# A Minibinder for a Universal Stress Protein

A phenylalanine sits on a loop of our target, a universal stress protein from Enterococcaceae. Beside it the binding site continues along a helix and onto a neighbouring strand.

The target sequence: MLEAQEYRSILVGTDGSEQAQQAFEKAVSVAKRNNAEIVVAHIIENKLYGGTMAFSTFSPDVVQEETNQAKELLESYKKIAKDLGYDRVKVTLEFGSPKVMMATELPEKYNTDLIMVGQSGLNAVERLVMGSVSDHIIRTAPCDVLVVRPE

The starting 91-residue minibinder: MKPKSINDLFFEVAKAKDPESVIEKAERIIKMLKEYGLVSLKYIKKLQELLKELKKKKDDKKAMERIKKAMFEVYQDYIKRQFEEEQEEKQ

In silico complex, binder last:
Amino acid sequence: MLEAQEYRSILVGTDGSEQAQQAFEKAVSVAKRNNAEIVVAHIIENKLYGGTMAFSTFSPDVVQEETNQAKELLESYKKIAKDLGYDRVKVTLEFGSPKVMMATELPEKYNTDLIMVGQSGLNAVERLVMGSVSDHIIRTAPCDVLVVRPE
Amino acid sequence: MKPKSINDLFFEVAKAKDPESVIEKAERIIKMLKEYGLVSLKYIKKLQELLKELKKKKDDKKAMERIKKAMFEVYQDYIKRQFEEEQEEKQ
């Protein structure tokens, strides 16, 4: 007999915001109850290159610094989970569209059955405003979506 | 130490403005990445096909743009693989 109504794989995106961290902490609580794996993703957005200037203005040091900051952010999430007593946490660094990655690519890759998002996405200027990435996930995701409200 | 970092090699292709230099530098990077298995072959094959197009018509501005975009995708795959290896070592 298989257990019904059980989440096994939870996907949480982070941009380093307080709202993303709050969503992750809630995900840890949910994961403990379900013995679920959590995948924490940070997506470095690809920017369109116009003409010959966009790529030629990149310095390796600038690109590497952005990547190192993303790695440090993801490691901090593993530490948060460990401090909360949960170790079934994977982190992944991705490149692409946050909307497509969170709603389509990553759920397929990790067999995600719950996506947890903050109410306003990257910036919580106003709690009544749904972030564009969060709105897209709710409308298009192939699985359950839980919107985490700030306390 | 004499060898350039992989980042420096990608930067050199990004800065190259003439087709001959782009072809030469990109083929050098491709050879290194293939030999050491540093990126997925699908990205290398895409880049190689674009380089063949540029060799046929070296004033093809769109081919140059596609090659630089493809080089950026190769670099991203390299970075992602390095991070994945780091995560496996910490488990």

That phenylalanine is Phe58. The binder lays its fourth helix along the site, while its first helix meets target Pro60. Every structure and outcome here comes from computational prediction, with no assay behind it. Each variant mutates the binder and is compared with the current lead, the best design so far.

## The loop and the strand

What do K68R and M71L do in the fourth helix? Together they are predicted to be helpful, and this variant becomes the current lead. Lys68 only grazed target Phe55, whereas arginine rests against Ser56. Met71 had no steady partner, but leucine meets target Phe58, as binder Phe10, Ala14 and Tyr75 now do. Enclosing that ring in nonpolar side chains may explain the gain, though neither mutation is tested alone.

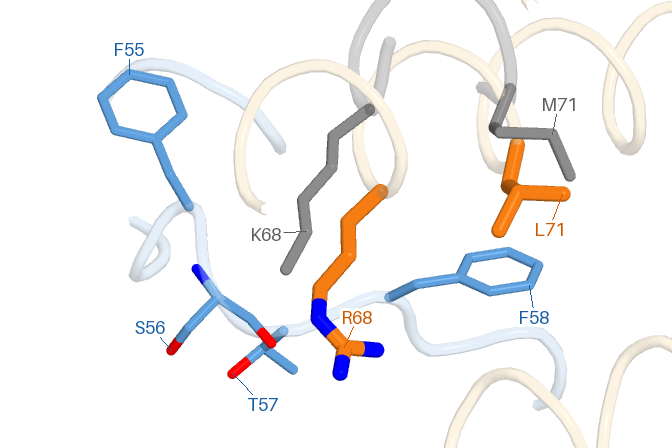
K68R and M71L near target Ser56 and Phe58, with old side chains gray, new ones orange and target residues blue. Throughout, dashed lines are the polar contacts of just the one model drawn; the description keeps to bonds found in a majority of the models.

And A14L, in the first helix? Predicted binding is about the same, so the lead stays. Alanine touches target Phe58 and Pro60, while leucine holds neither steadily. Binder Phe10 and Tyr75 also lose Phe58, but new contacts, including binder Lys15 against Pro60, may compensate.

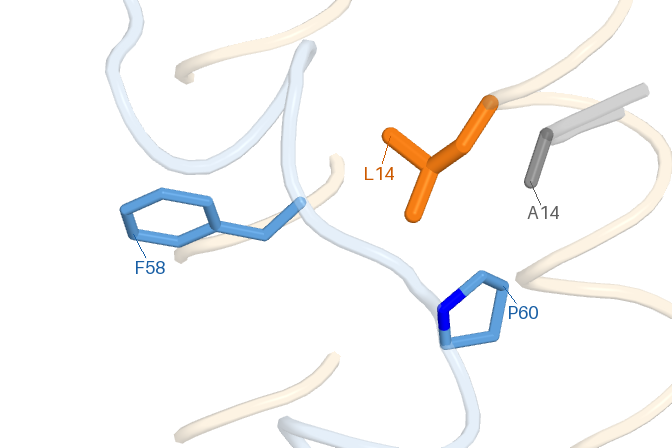
A14L beside target Phe58 and Pro60.

What happens with F10H and K80G together? They are expected to hurt badly and are dropped. In the lead, Phe10 lies against target Phe58, and Lys80 pairs with Glu94 while touching Phe95. The variant has no reliable predicted pose, so its contacts cannot be read. A more polar ring, a lost salt bridge or a helix loosened by glycine could each contribute.

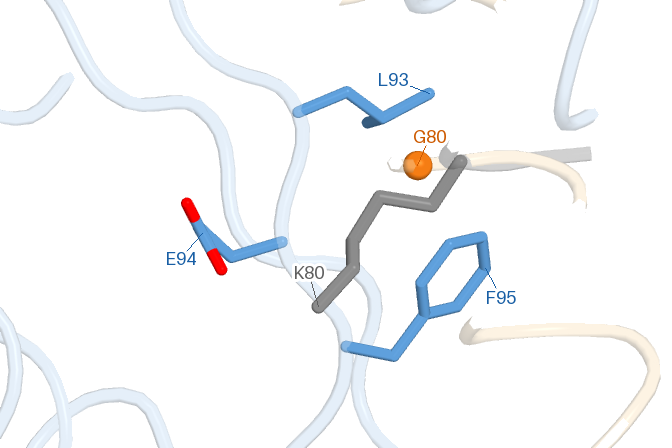
K80G near target Leu93, Glu94 and Phe95.

How does F72H fare, in the fourth helix? Predicted binding is far stronger, giving us a new lead. Phenylalanine touches target Tyr49, Phe58 and Val63. Histidine gives up Tyr49 and keeps the others, while binder Gln76 gains Val63. A smaller, more polar side chain may let the helix settle more comfortably against the loop.

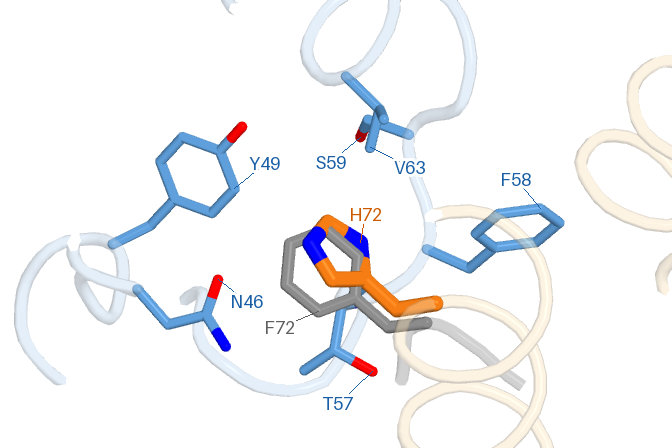
F72H among target Tyr49, Phe58 and Val63.

What about valine in the first helix, A14V? It is predicted to be very harmful, and alanine stays. Both side chains touch target Phe58 and Pro60, so the contacts do not explain the loss. Since the larger leucine is tolerated, size alone is an unlikely cause. Valine branches right beside the backbone, which may strain the helix.

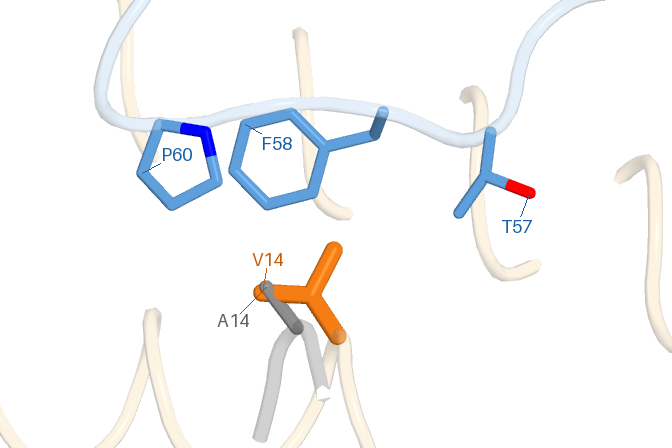
A14V against target Phe58 and Pro60.

Suppose we combine F10V with L71F? Predicted binding is far weaker, and the pair is discarded. Both original residues touch target Phe58, and neither replacement finds a steady partner. The binder shifts, with its Val13 leaving Phe58 and its Phe11 leaving Asp61 and Gln64. The pocket around Phe58 seems to need the right shapes as well as nonpolar chemistry.

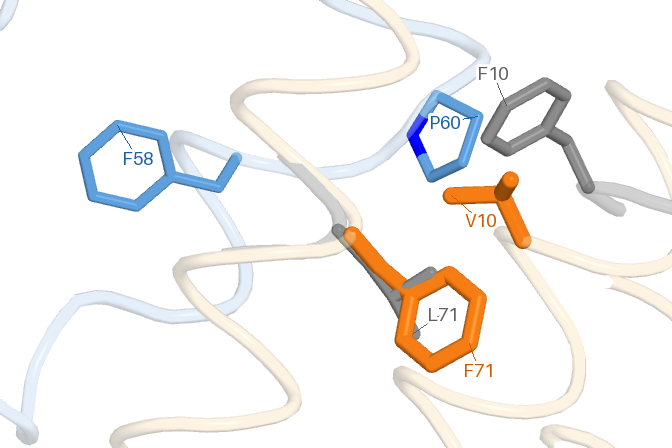
F10V and L71F near target Phe58 and Pro60.

Where do A14Q and I79N, one in each contacting helix, take us? They are predicted to be harmless, with no gain to displace the lead. Gln14 keeps alanine's contacts and adds a hydrogen bond to the backbone of target Phe58. Asn79 touches Thr67, as isoleucine does, and adds Val63. Polar groups must shed water to bind, which may cancel the benefit.

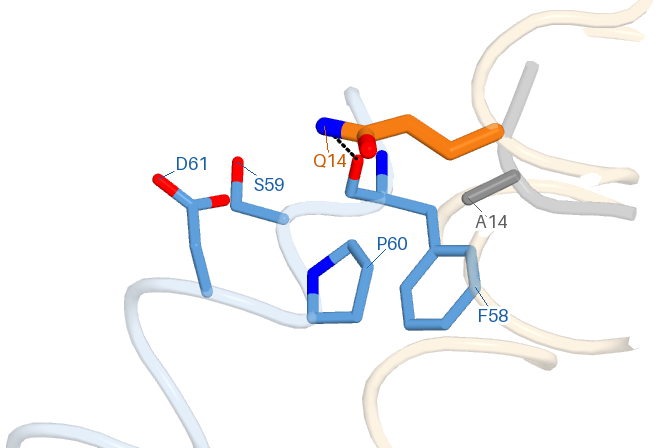
A14Q beside target Phe58, Ser59, Pro60 and Asp61.

## Along the fourth helix

What follows from F83Y and E84Q, toward the binder's C-terminus? Predicted binding hardly moves, and neither is kept. Tyrosine preserves phenylalanine's place against target Lys71, Leu74, Val91 and Leu93, adding a hydrogen bond to Glu75. Gln84 bonds to Thr92, shedding glutamate's repulsion with Glu94 but also its salt bridge to Lys109. These trades appear to balance.

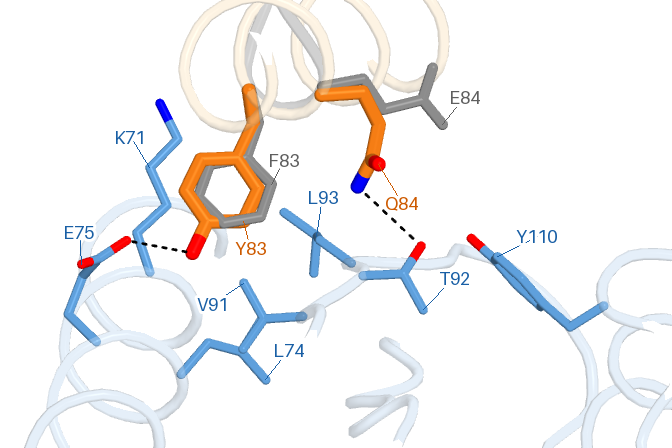
F83Y and E84Q near target Leu74, Glu75, Val91, Thr92 and Leu93.

How about V13I in the first helix with K69R in the fourth? The expected effect is negligible, so the lead stands. Isoleucine touches target Phe58 just as valine does. The backbone hydrogen bond from Lys69 to target Thr57 disappears, and arginine merely brushes Phe55. Both mutations conserve the original chemistry, which may be why so little changes.

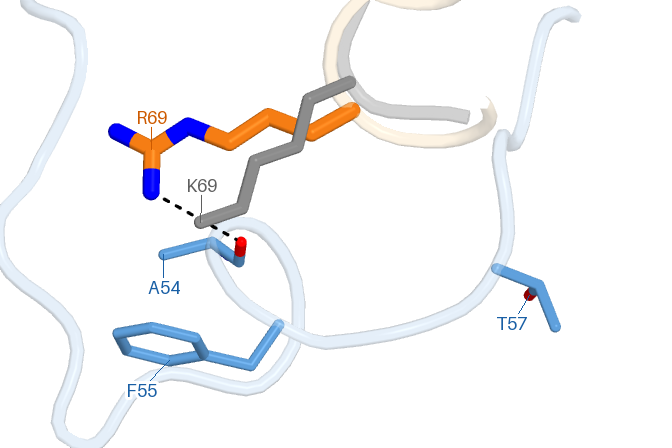
K69R near target Ala54, Phe55 and Thr57.

What does E73F do? It is predicted to be harmless but no improvement, and is set aside. Glutamate has no steady target partner, and phenylalanine only skims Asn46. A hydrophobic ring presumably earns little where there is almost nothing to bury it against.

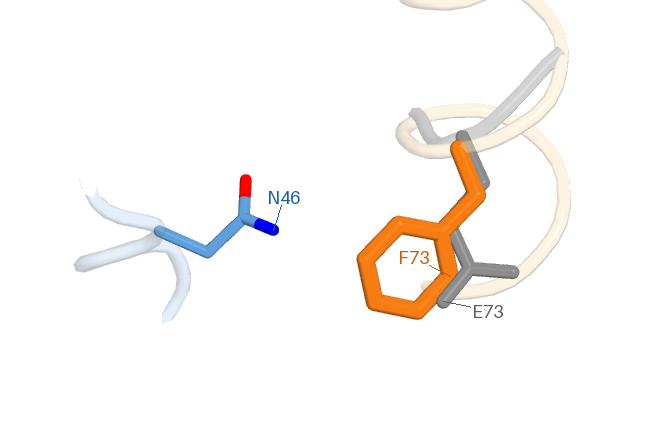
E73F near target Asn46.

And H72Q together with I79L? Predicted binding is stronger, and this becomes the current lead. Gln72 retains histidine's contacts with target Phe58 and Val63, so a ring is not required there. Leu79 keeps Thr67 and adds Val63, although binder Gln76 loses Val63 and Tyr75 loses its packing against Gln64. Both new residues are good helix formers, a possible advantage, but we cannot divide the credit.

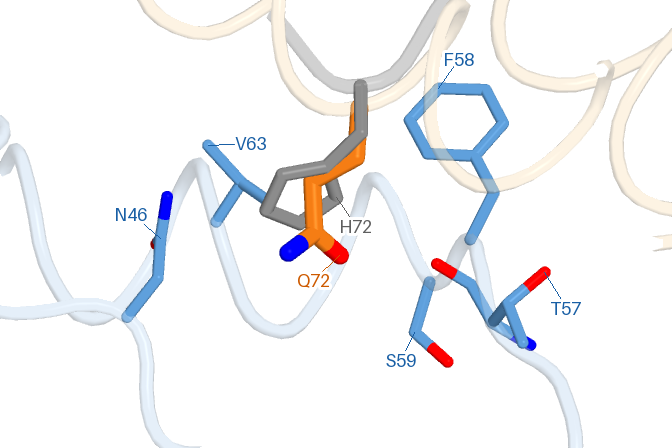
H72Q near target Phe58, Ser59 and Val63.

What comes of Q72W with Y75L? The pair is expected to hurt severely and goes no further. Tryptophan adds target Tyr49 and Met53 to glutamine's contacts. Leu75 still touches Phe58, Pro60 and Val63 but cannot make tyrosine's hydrogen bond to Gln64, and binder Leu71 loses Phe58. Crowding at 72 would fit the earlier result with phenylalanine, though the missing hydroxyl may matter too.

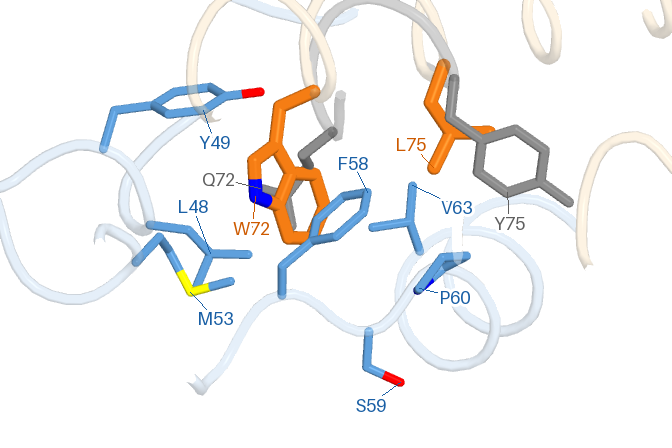
Q72W and Y75L among target Tyr49, Met53, Phe58, Pro60 and Val63.

## Both ends of the interface

How do F11W and L71Y behave, at the loop end? Predicted binding is much weaker, so both are dropped. Trp11 keeps phenylalanine's contacts with target Pro60 and Asp61, adding Ser59 and a hydrogen bond to Asp61. Tyr71 touches Phe58 as leucine does, but binder Phe10 loses it. The bulkier residues may disrupt the pocket by more than the new bond repays.

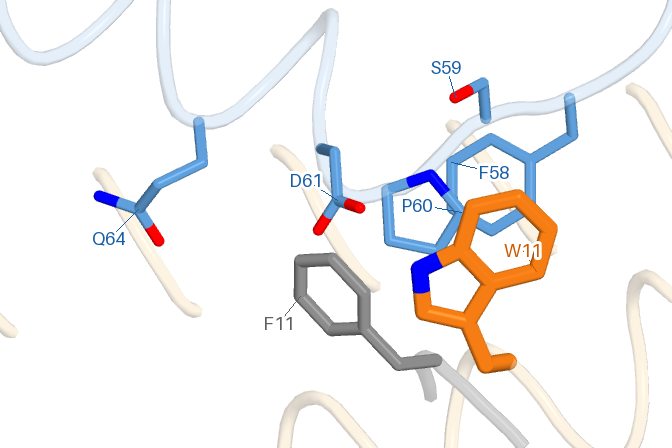
F11W near target Ser59, Pro60 and Asp61.

What of Q76S and F83W, farther along the fourth helix? They are predicted to be harmful, and the lead is unchanged. Serine, like glutamine, bonds to target Asn46 and touches Phe95. Tryptophan keeps Phe83's partners, yet binder Glu86 loses its salt bridge to target Lys71, and binder Gln87 leaves Val91. The larger ring may push the helix outward, though serine's weaker helix preference could contribute.

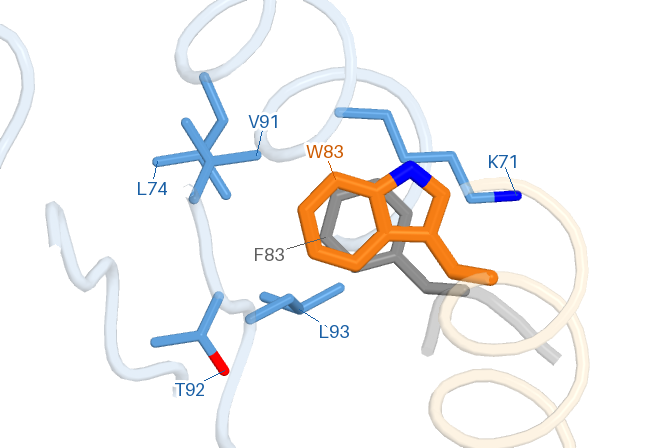
F83W against target Lys71, Leu74, Val91 and Leu93.

What does F10E do by itself? It is expected to hurt greatly, and phenylalanine stays. Glutamate still reaches target Phe58, but it probably pays heavily for placing a charge in this nonpolar pocket. Here a single mutation isolates position 10, in keeping with the losses when histidine or valine arrives there in a pair.

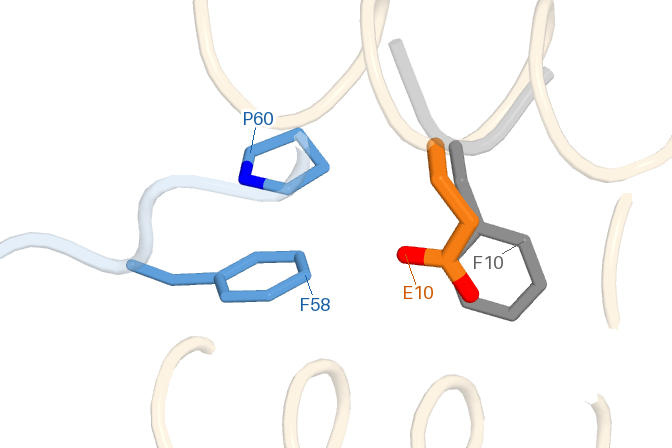
F10E beside target Phe58 and Pro60.

Now, what about F11M with L71F? Predicted binding is far weaker, and neither is adopted. Met11 still touches target Pro60 and Asp61, and Phe71 still touches Phe58, so the contacts offer no explanation. Every variant with a ring at binder position 71 fares badly, which suggests a poor fit, but each carries a second mutation.

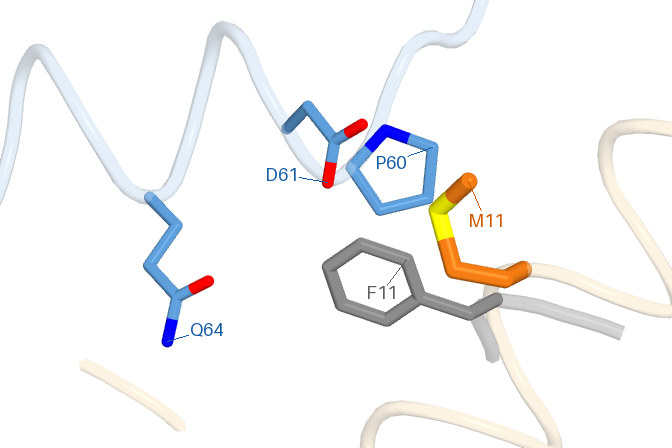
F11M near target Pro60, Asp61 and Gln64.

How does E65G turn out, early in the fourth helix? It is predicted to be harmless, without improving on the lead. Glutamate only grazes target Thr57, and glycine is similarly marginal near Met53 and Ser56. Binder Arg68 picks up Ser56. Position 65 seems too peripheral to matter much.

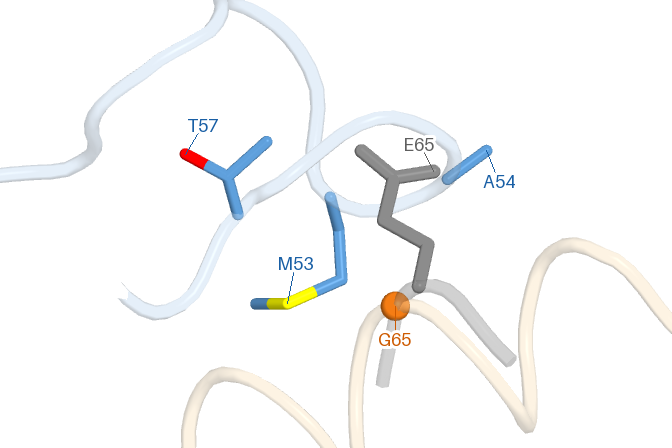
E65G near target Met53, Ala54 and Thr57.

## The whole interface

The best design overall carries K68R, M71L, F72Q and I79L. Its modelled interface is confident, and its predicted binding is far stronger than at the start.

Its sequence: MKPKSINDLFFEVAKAKDPESVIEKAERIIKMLKEYGLVSLKYIKKLQELLKELKKKKDDKKAMERIRKALQEVYQDYLKRQFEEEQEEKQ

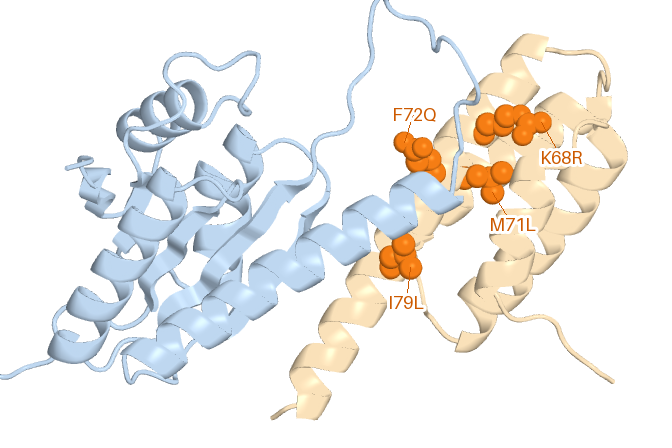
The final complex, with the target pale blue, the binder pale orange and side chains that differ from the start as orange spheres.

So what does this target want? The predictions favor a close nonpolar pocket around its Phe58 and Pro60, built from binder Phe10, Phe11, Ala14, Leu71 and Tyr75, whose hydroxyl also bonds to target Gln64. Position 72 does best with a moderately sized polar residue, histidine or glutamine, and leucine at 79 covers target Val63 and Thr67.

Farther along, the favored design sets binder Phe83 against target Leu74, Val91 and Leu93, where tyrosine also seems acceptable. Polar partners surround it: binder Gln76 with target Asn46, Lys80 with Glu94, Glu86 with Lys71, and Gln87 and Lys90 with Glu75. These are retained contacts whose individual worth is untested.

The predictions argue most directly against glutamate at binder position 10, valine at 14 and phenylalanine at 72. Paired mutations add a more tentative warning against rings at 71 and tryptophan at 11, 72 or 83. Throughout, they favor a well-fitted side chain over one that simply touches more of the target.